The binder covers a surface of its target, a PqqD family protein from an Oscillospiraceae bacterium, that includes an exposed strand edge, a largely hydrophobic groove between that strand and the neighbouring helices, and one face of a small sheet. The starting design, a 69-residue minibinder, lays one strand along the edge and rests two helices on the sheet.

Target sequence: MKLKYNFVMNKVADKTVAVAVGDDLANFGGFIKMNDTGAFIFGLLKKDITKEEIINAVMNEYEGVTKPEAEASVSEFLDQLKQSDVIE

Starting binder: SPFREEMEIFSLGLLPDIDEEQRRKIRKKLEKVAEKIEKSLEEGEESSPEQEEIWEMLEELASIFKKLQ

Structure prediction before any mutation:
Amino acid sequence: MKLKYNFVMNKVADKTVAVAVGDDLANFGGFIKMNDTGAFIFGLLKKDITKEEIINAVMNEYEGVTKPEAEASVSEFLDQLKQSDVIE
Amino acid sequence: SPFREEMEIFSLGLLPDIDEEQRRKIRKKLEKVAEKIEKSLEEGEESSPEQEEIWEMLEELASIFKKLQ
Repeated sequence: MKLKYNFVMNKVADKTVAVAVGDDLANFGGFIKMNDTGAFIFGLLKKDITKEEIINAVMNEYEGVTKPEAEASVSEFLDQLKQSDVIE
Repeated sequence: SPFREEMEIFSLGLLPDIDEEQRRKIRKKLEKVAEKIEKSLEEGEESSPEQEEIWEMLEELASIFKKLQ
């Protein structure tokens, strides 16, 4: 799975924003605002990646995160992106 | 929980009832934000004047989307 559109990402204050660039703005006319955890997962989706690889990356990056916690958070994040039709 | 991802999605696709003039104005502002982000990344500056403009434009866009949703 991966993001359908090319996004540029920028940290603004304590949040990260993603905006579609080029011709993709015509198909995703909006922006996505995320905390640091969300931005980490979103950045992994710029390349083709599996859900299990995302879960492992989260557990490696964030000390003290259990696998059930990572699974729940990653699943919720991916479901929200799927509902907005931003991942393939 | 101390580990929680948060995400807000602001999209013209979620605003089916706005007129084309307003849709075009929002799209043009999004284009300018994307352009300024790309410039900021090329220059590698964290505290550039571009960052302040990006912040202001995004706050304005967020306010517009929230009013129309």

However plausible they seem, the structures and binding effects described here are computed predictions, not measurements. Each round makes substitutions in the parent, the best design so far, and is compared with it.

What happens with S11A in the binder's strand and E38L in its first helix? The pair is predicted to be tolerated, and the parent stays. Ala11 lies against target Phe28 as serine does, while Leu38 keeps target Val8 and adds Val21, a hydrophobic contact that brings no evident gain.

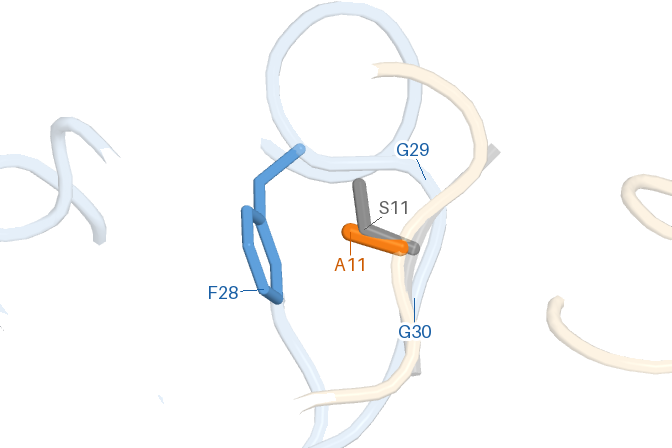
S11A beside target Phe28, Gly29 and Gly30, with the old side chain in gray, the new one in orange and target residues in blue. These views use one predicted model apiece and draw its polar contacts as dashes; the discussion ignores those that don't recur across predictions.

How does the design fare with R4H, F10M and I54M? It comes out level in silico and is not kept. Loop residue 4 loses its salt bridge to target Glu76, and Met54 in the second helix settles against target Val12. Met10 gives up target Lys33 but retains the packing and backbone hydrogen bond with Phe31, so strand pairing does not seem to need a ring here.

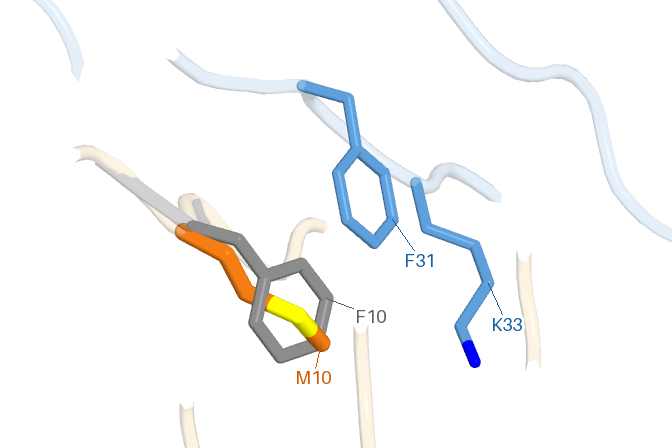
F10M with target Phe31 and Lys33.

What do the helix substitutions R27L, W55E and L58V do? This design outperforms the parent in silico and replaces it. The contacts do not explain why: Glu55 still meets target Val12, binder Val58 still rests on target Val17 and Phe31, and position 27 only grazes the surface before and after. No single substitution can take the credit.

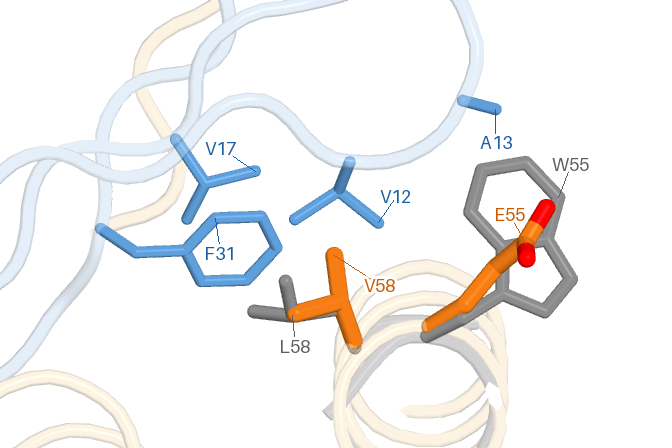
L58V and W55E with target Val12, Ala13, Val17 and Phe31.

What follows when two leucines become aromatic, in L12Y and L30F? The predicted effect is severely damaging, and both are dropped. Tyr12, just past the strand, keeps its backbone bond to target Gly29 and adds a hydrogen bond to the Ala26 backbone. Phe30 in the first helix meets the same target residues as leucine, but binder Phe65 loses target Phe31. The rings may be too bulky for this close approach to the target's backbone.

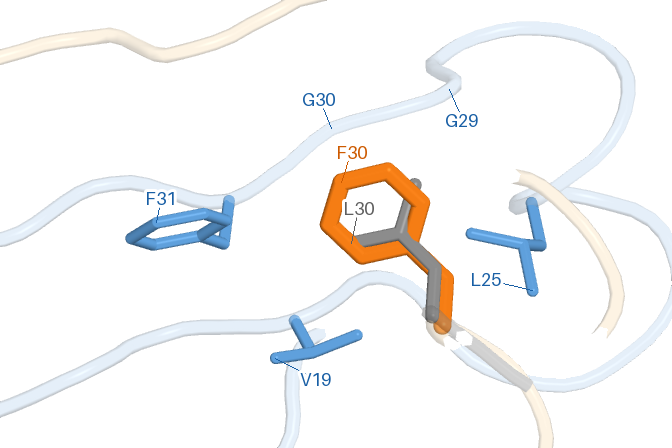
L30F among target Val19, Leu25, Gly29, Gly30 and Phe31.

Do F3M and M7L alter the prediction? Hardly: they are tolerated, and the parent stands. Met3 in the opening loop loses target Tyr62 but holds Thr37, Val58, Val65 and Ser73. Leu7 touches the same groove residues as methionine, though a backbone hydrogen bond to target Gln80 goes. Both replacements are hydrophobic, which probably preserves most of the fit.

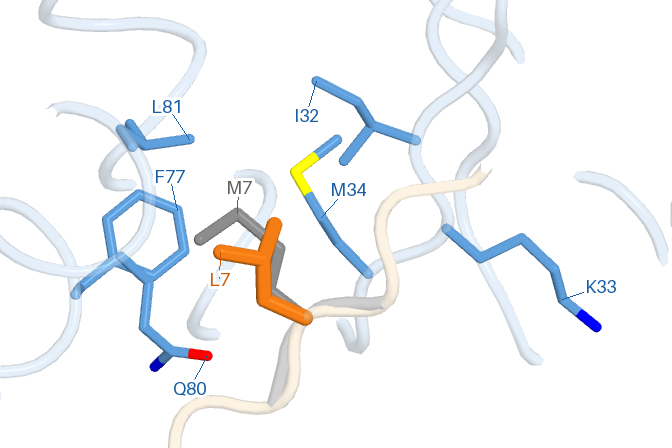
M7L with target Ile32, Met34, Phe77, Gln80 and Leu81.

What is the effect of E5I with S11R? The pair is predicted to be advantageous and is carried into a new parent. Ile5 gives up a hydrogen bond to target Ser73, but adds Ile41 to its packing with Thr37, Ser73 and Phe77, and removes a negative charge near target Glu76. Where serine only leans on target Phe28, Arg11 also reaches Tyr5, hydrogen bonding to it and to the backbones of Asn27, Phe28, Ser84 and Asp85. Better burial, less repulsion and the new polar network could all contribute.

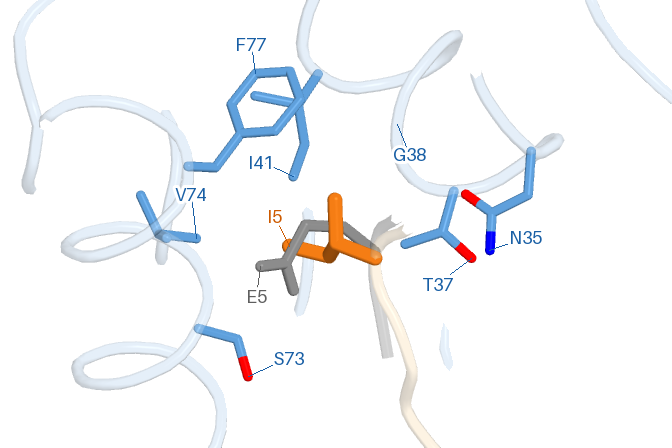
E5I with target Thr37, Ile41, Ser73 and Phe77.

Where do M7V and L41N leave the design? It performs much like the parent in silico, so neither is adopted. The shorter Val7 loses target Ile32 and Leu81 but keeps Met34, Phe77 and Gln80. In the first helix, Asn41 exchanges packing on target Val8 for hydrogen bonds to Asn10 and the Met9 backbone, which may offset the losses.

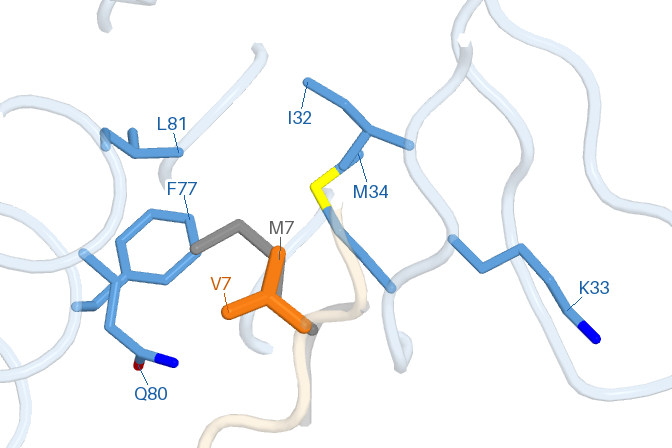
M7V with target Ile32, Met34, Phe77, Gln80 and Leu81.

How do E8Q and S40V compare with the parent? They are predicted to be neutral and are left behind. Position 8 pairs with target Lys33 through its backbone, which glutamine supplies as well as glutamate. Position 40 only brushes target Asn10 with either side chain.

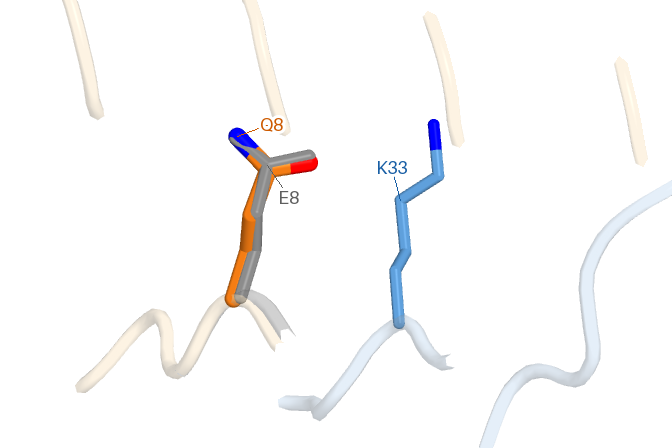
E8Q beside target Lys33.

What comes of E6P, E21S and M57L? All three together are tolerated in the prediction, without displacing the parent. Proline has neither a charge nor a backbone NH, and Pro6 loses the salt bridge to target Lys15 and the hydrogen bonds to Asn35, while still touching the latter. A new bond from the binder's Phe3 backbone to target Ser73 may compensate. Helix positions 21 and 57 make no lasting target contact.

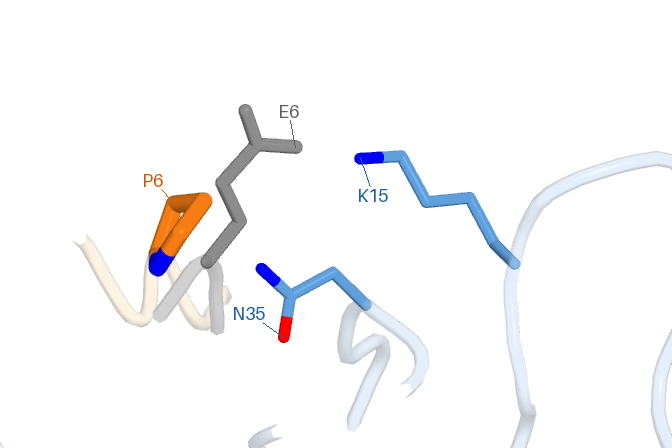
E6P with target Lys15 and Asn35.

And if E8Q is combined with A62E? The computed result is essentially unchanged, as is the parent. Gln8 again preserves the strand pairing. In the second helix, Glu62 forms a salt bridge with target Lys33, where alanine merely skims Phe31. Surface salt bridges often yield little because water competes for both charges, which may apply here.

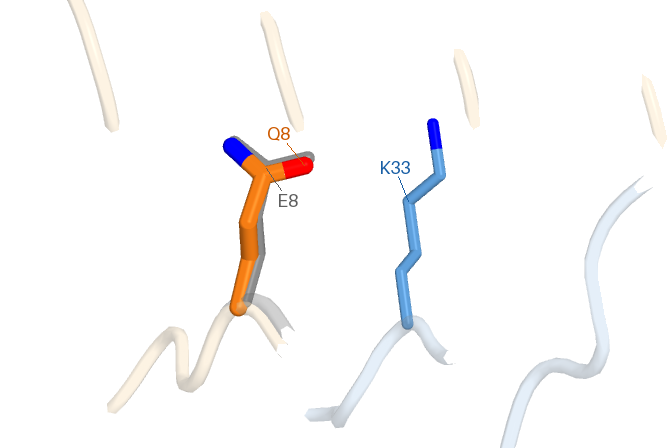
E8Q and target Lys33.

What results from F3S, I5K and R11S? The design underperforms in silico and is discarded. Ser3 lets go of the patch around target Val58, Tyr62 and Val65, Lys5 leaves the site formed by target Thr37, Ile41 and Phe77, and Ser11 loses the arginine's hydrogen bonds. Polar residues probably suit the two hydrophobic sites poorly, though the three losses cannot be weighed separately.

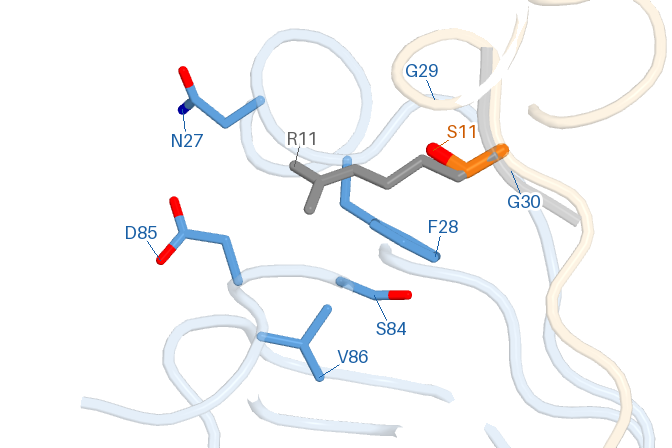
R11S with target Asn27, Phe28, Ser84 and Asp85.

How does the binder respond to L12E and L27V? The pair is predicted to be damaging, so the parent remains. Glu12 retains both the backbone bond and the packing with target Gly29, and Val27 is as peripheral as leucine, so these contacts offer little explanation. One possibility is that a carboxylate is costly to hold against the target where a leucine sits comfortably.

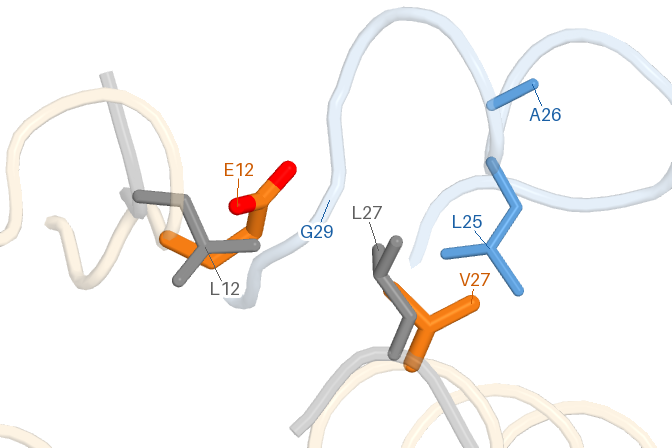
L12E and L27V near target Leu25, Ala26 and Gly29.

What about E55F and V58I in the second helix? They match the parent in silico and are not retained. Phe55 adds target Ala13 to its contact with Val12, while Ile58 adds target Lys33 to Val17 and Phe31. Binder Glu59 also gains a salt bridge to that lysine. Covering more of this sheet is apparently not enough to help.

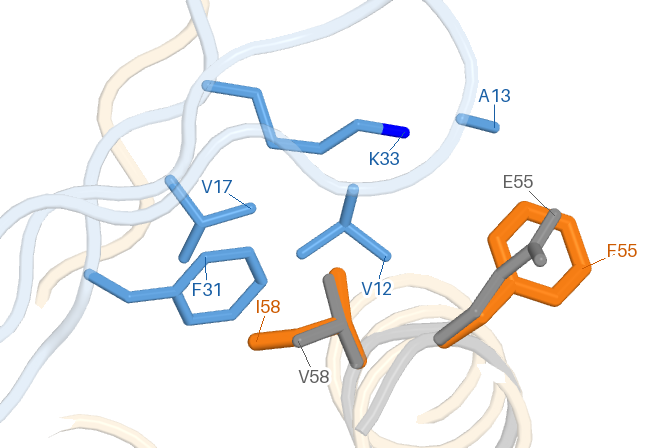
V58I and E55F with target Val12, Ala13, Val17, Phe31 and Lys33.

What happens when E6P and M7V occur together? The combination is predicted to be tolerated, leaving the parent in place. Pro6 again forfeits its polar bonds to target Lys15 and Asn35, and Val7 reaches only target Phe77 and Gln80. Binder Ile5 and Ile9 pick up target Val74 and Val86 respectively, suggesting that the neighbours adjust.

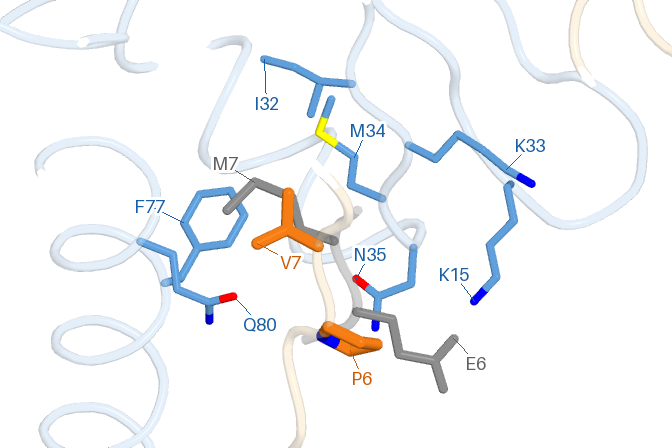
M7V and E6P with target Lys15, Met34, Asn35, Phe77 and Gln80.

How does a round of M7A, F10H and L41I turn out? It makes no appreciable difference in silico, and the parent is kept. Ala7 packs against only target Phe77, although its backbone bond to Gln80 survives. His10 stays paired with target Phe31, and Ile41 largely withdraws from target Val8. The long methionine at position 7 thus seems less important than its broad contact suggests.

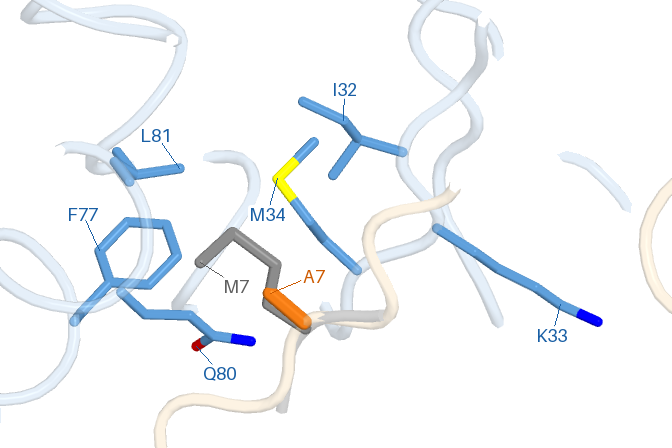
M7A with target Ile32, Met34, Phe77, Gln80 and Leu81.

What do F3W, I9V and L61F bring? The design underperforms by a wide margin in silico and is set aside. Trp3 keeps the phenylalanine's contacts and adds target Ala70, and Phe61 still meets target Phe31. Val9 loses target Gln80 and Leu81 while gaining Phe28, and binder Arg11 parts from target Tyr5. A loosened strand end or crowding by the larger rings could be responsible.

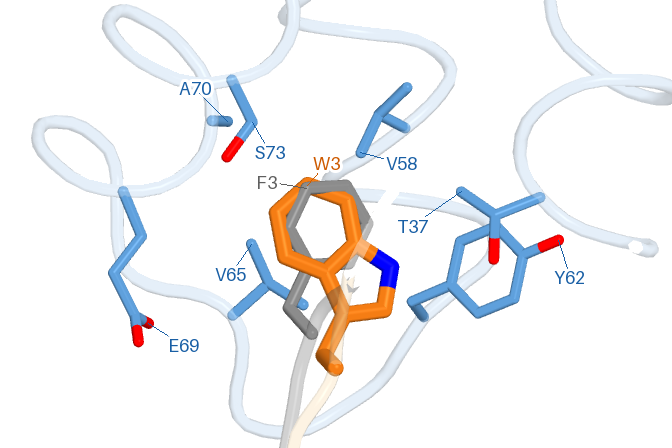
F3W with target Thr37, Val58, Tyr62, Val65, Ala70 and Ser73.

Where does the combination of E6P, E8Q and M57L land? It is level with the parent in silico and goes no further. Gln8 holds its backbone bond to target Lys33, and Leu57 stays off the interface. As in the other proline rounds, the bonds from position 6 to target Lys15 and Asn35 vanish while the binder's Phe3 backbone gains one to target Ser73.

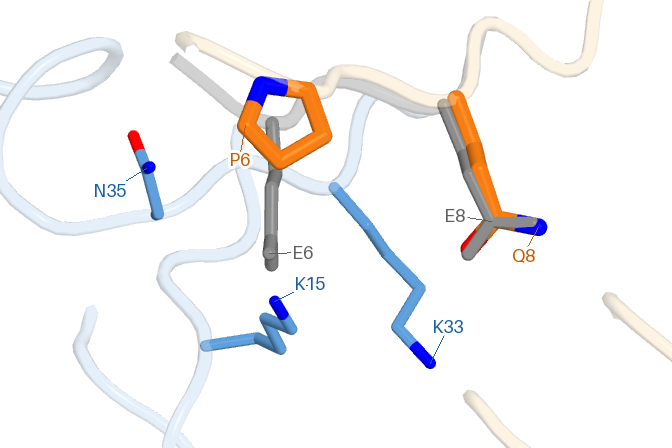
E6P and E8Q with target Lys15, Lys33 and Asn35.

What is the outcome of L30F, A34V and E55D? The set is predicted to be damaging and is rejected. Phe30 trades target Gly29 for Val19 and Leu25, Val34 spreads from target Val19 to Val8 and Val21 as well, and Asp55 stays on target Val12. Meanwhile binder Met7 loses its hydrogen bond to target Gln80, and Ile9 its packing there. Added bulk under the first helix may shift the binder, which would fit both rounds containing L30F, though neither isolates it.

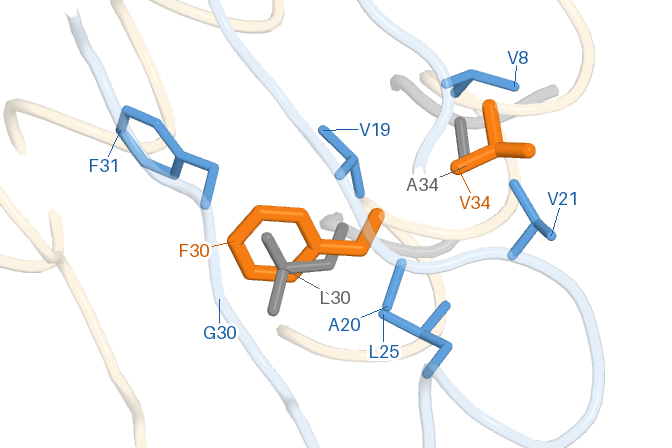
L30F and A34V with target Val8, Val19, Val21, Leu25 and Phe31.

The best design overall carries E5I, S11R, R27L, W55E and L58V. It outperforms the starting design in silico, and its interface is predicted with confidence.

Final binder: SPFRIEMEIFRLGLLPDIDEEQRRKILKKLEKVAEKIEKSLEEGEESSPEQEEIEEMVEELASIFKKLQ

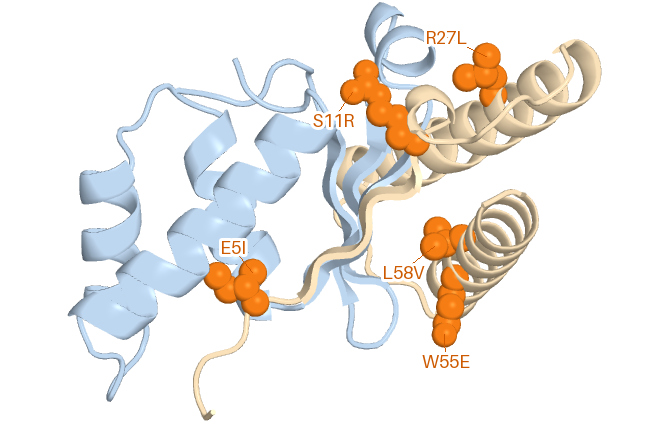
The final complex, with the target in pale blue, the binder in pale orange and side chains that differ from the start as orange spheres.

The predictions favor a binder that pairs with the target's strand edge, using the backbones of positions 6, 8, 10 and 12 to meet target Asn35, Lys33, Phe31 and Gly29. The first three accept other side chains, even proline at 6, whereas both designs that replace Leu12 fare worse. Toward the target's helices, the preferred pattern is a sizeable hydrophobic residue at 3, phenylalanine or methionine, with isoleucine at 5 and 9. Arginine at 11 supplies hydrogen bonds to target Tyr5 and nearby backbone groups, while position 7 accepts nonpolar residues as small as alanine.

On the sheet, the predictions favor modest aliphatic side chains at binder positions 30, 34, 58 and 61, around target Val17, Val19 and Phe31. Extra packing or salt bridges at the margins bring no computed gain. The changes to avoid, each inferred from combined substitutions, are small polar or charged residues at 3 and 5, loss of Arg11, a charge or ring at 12, a shorter side chain at 9, and more bulk at 3, 30, 34 or 61.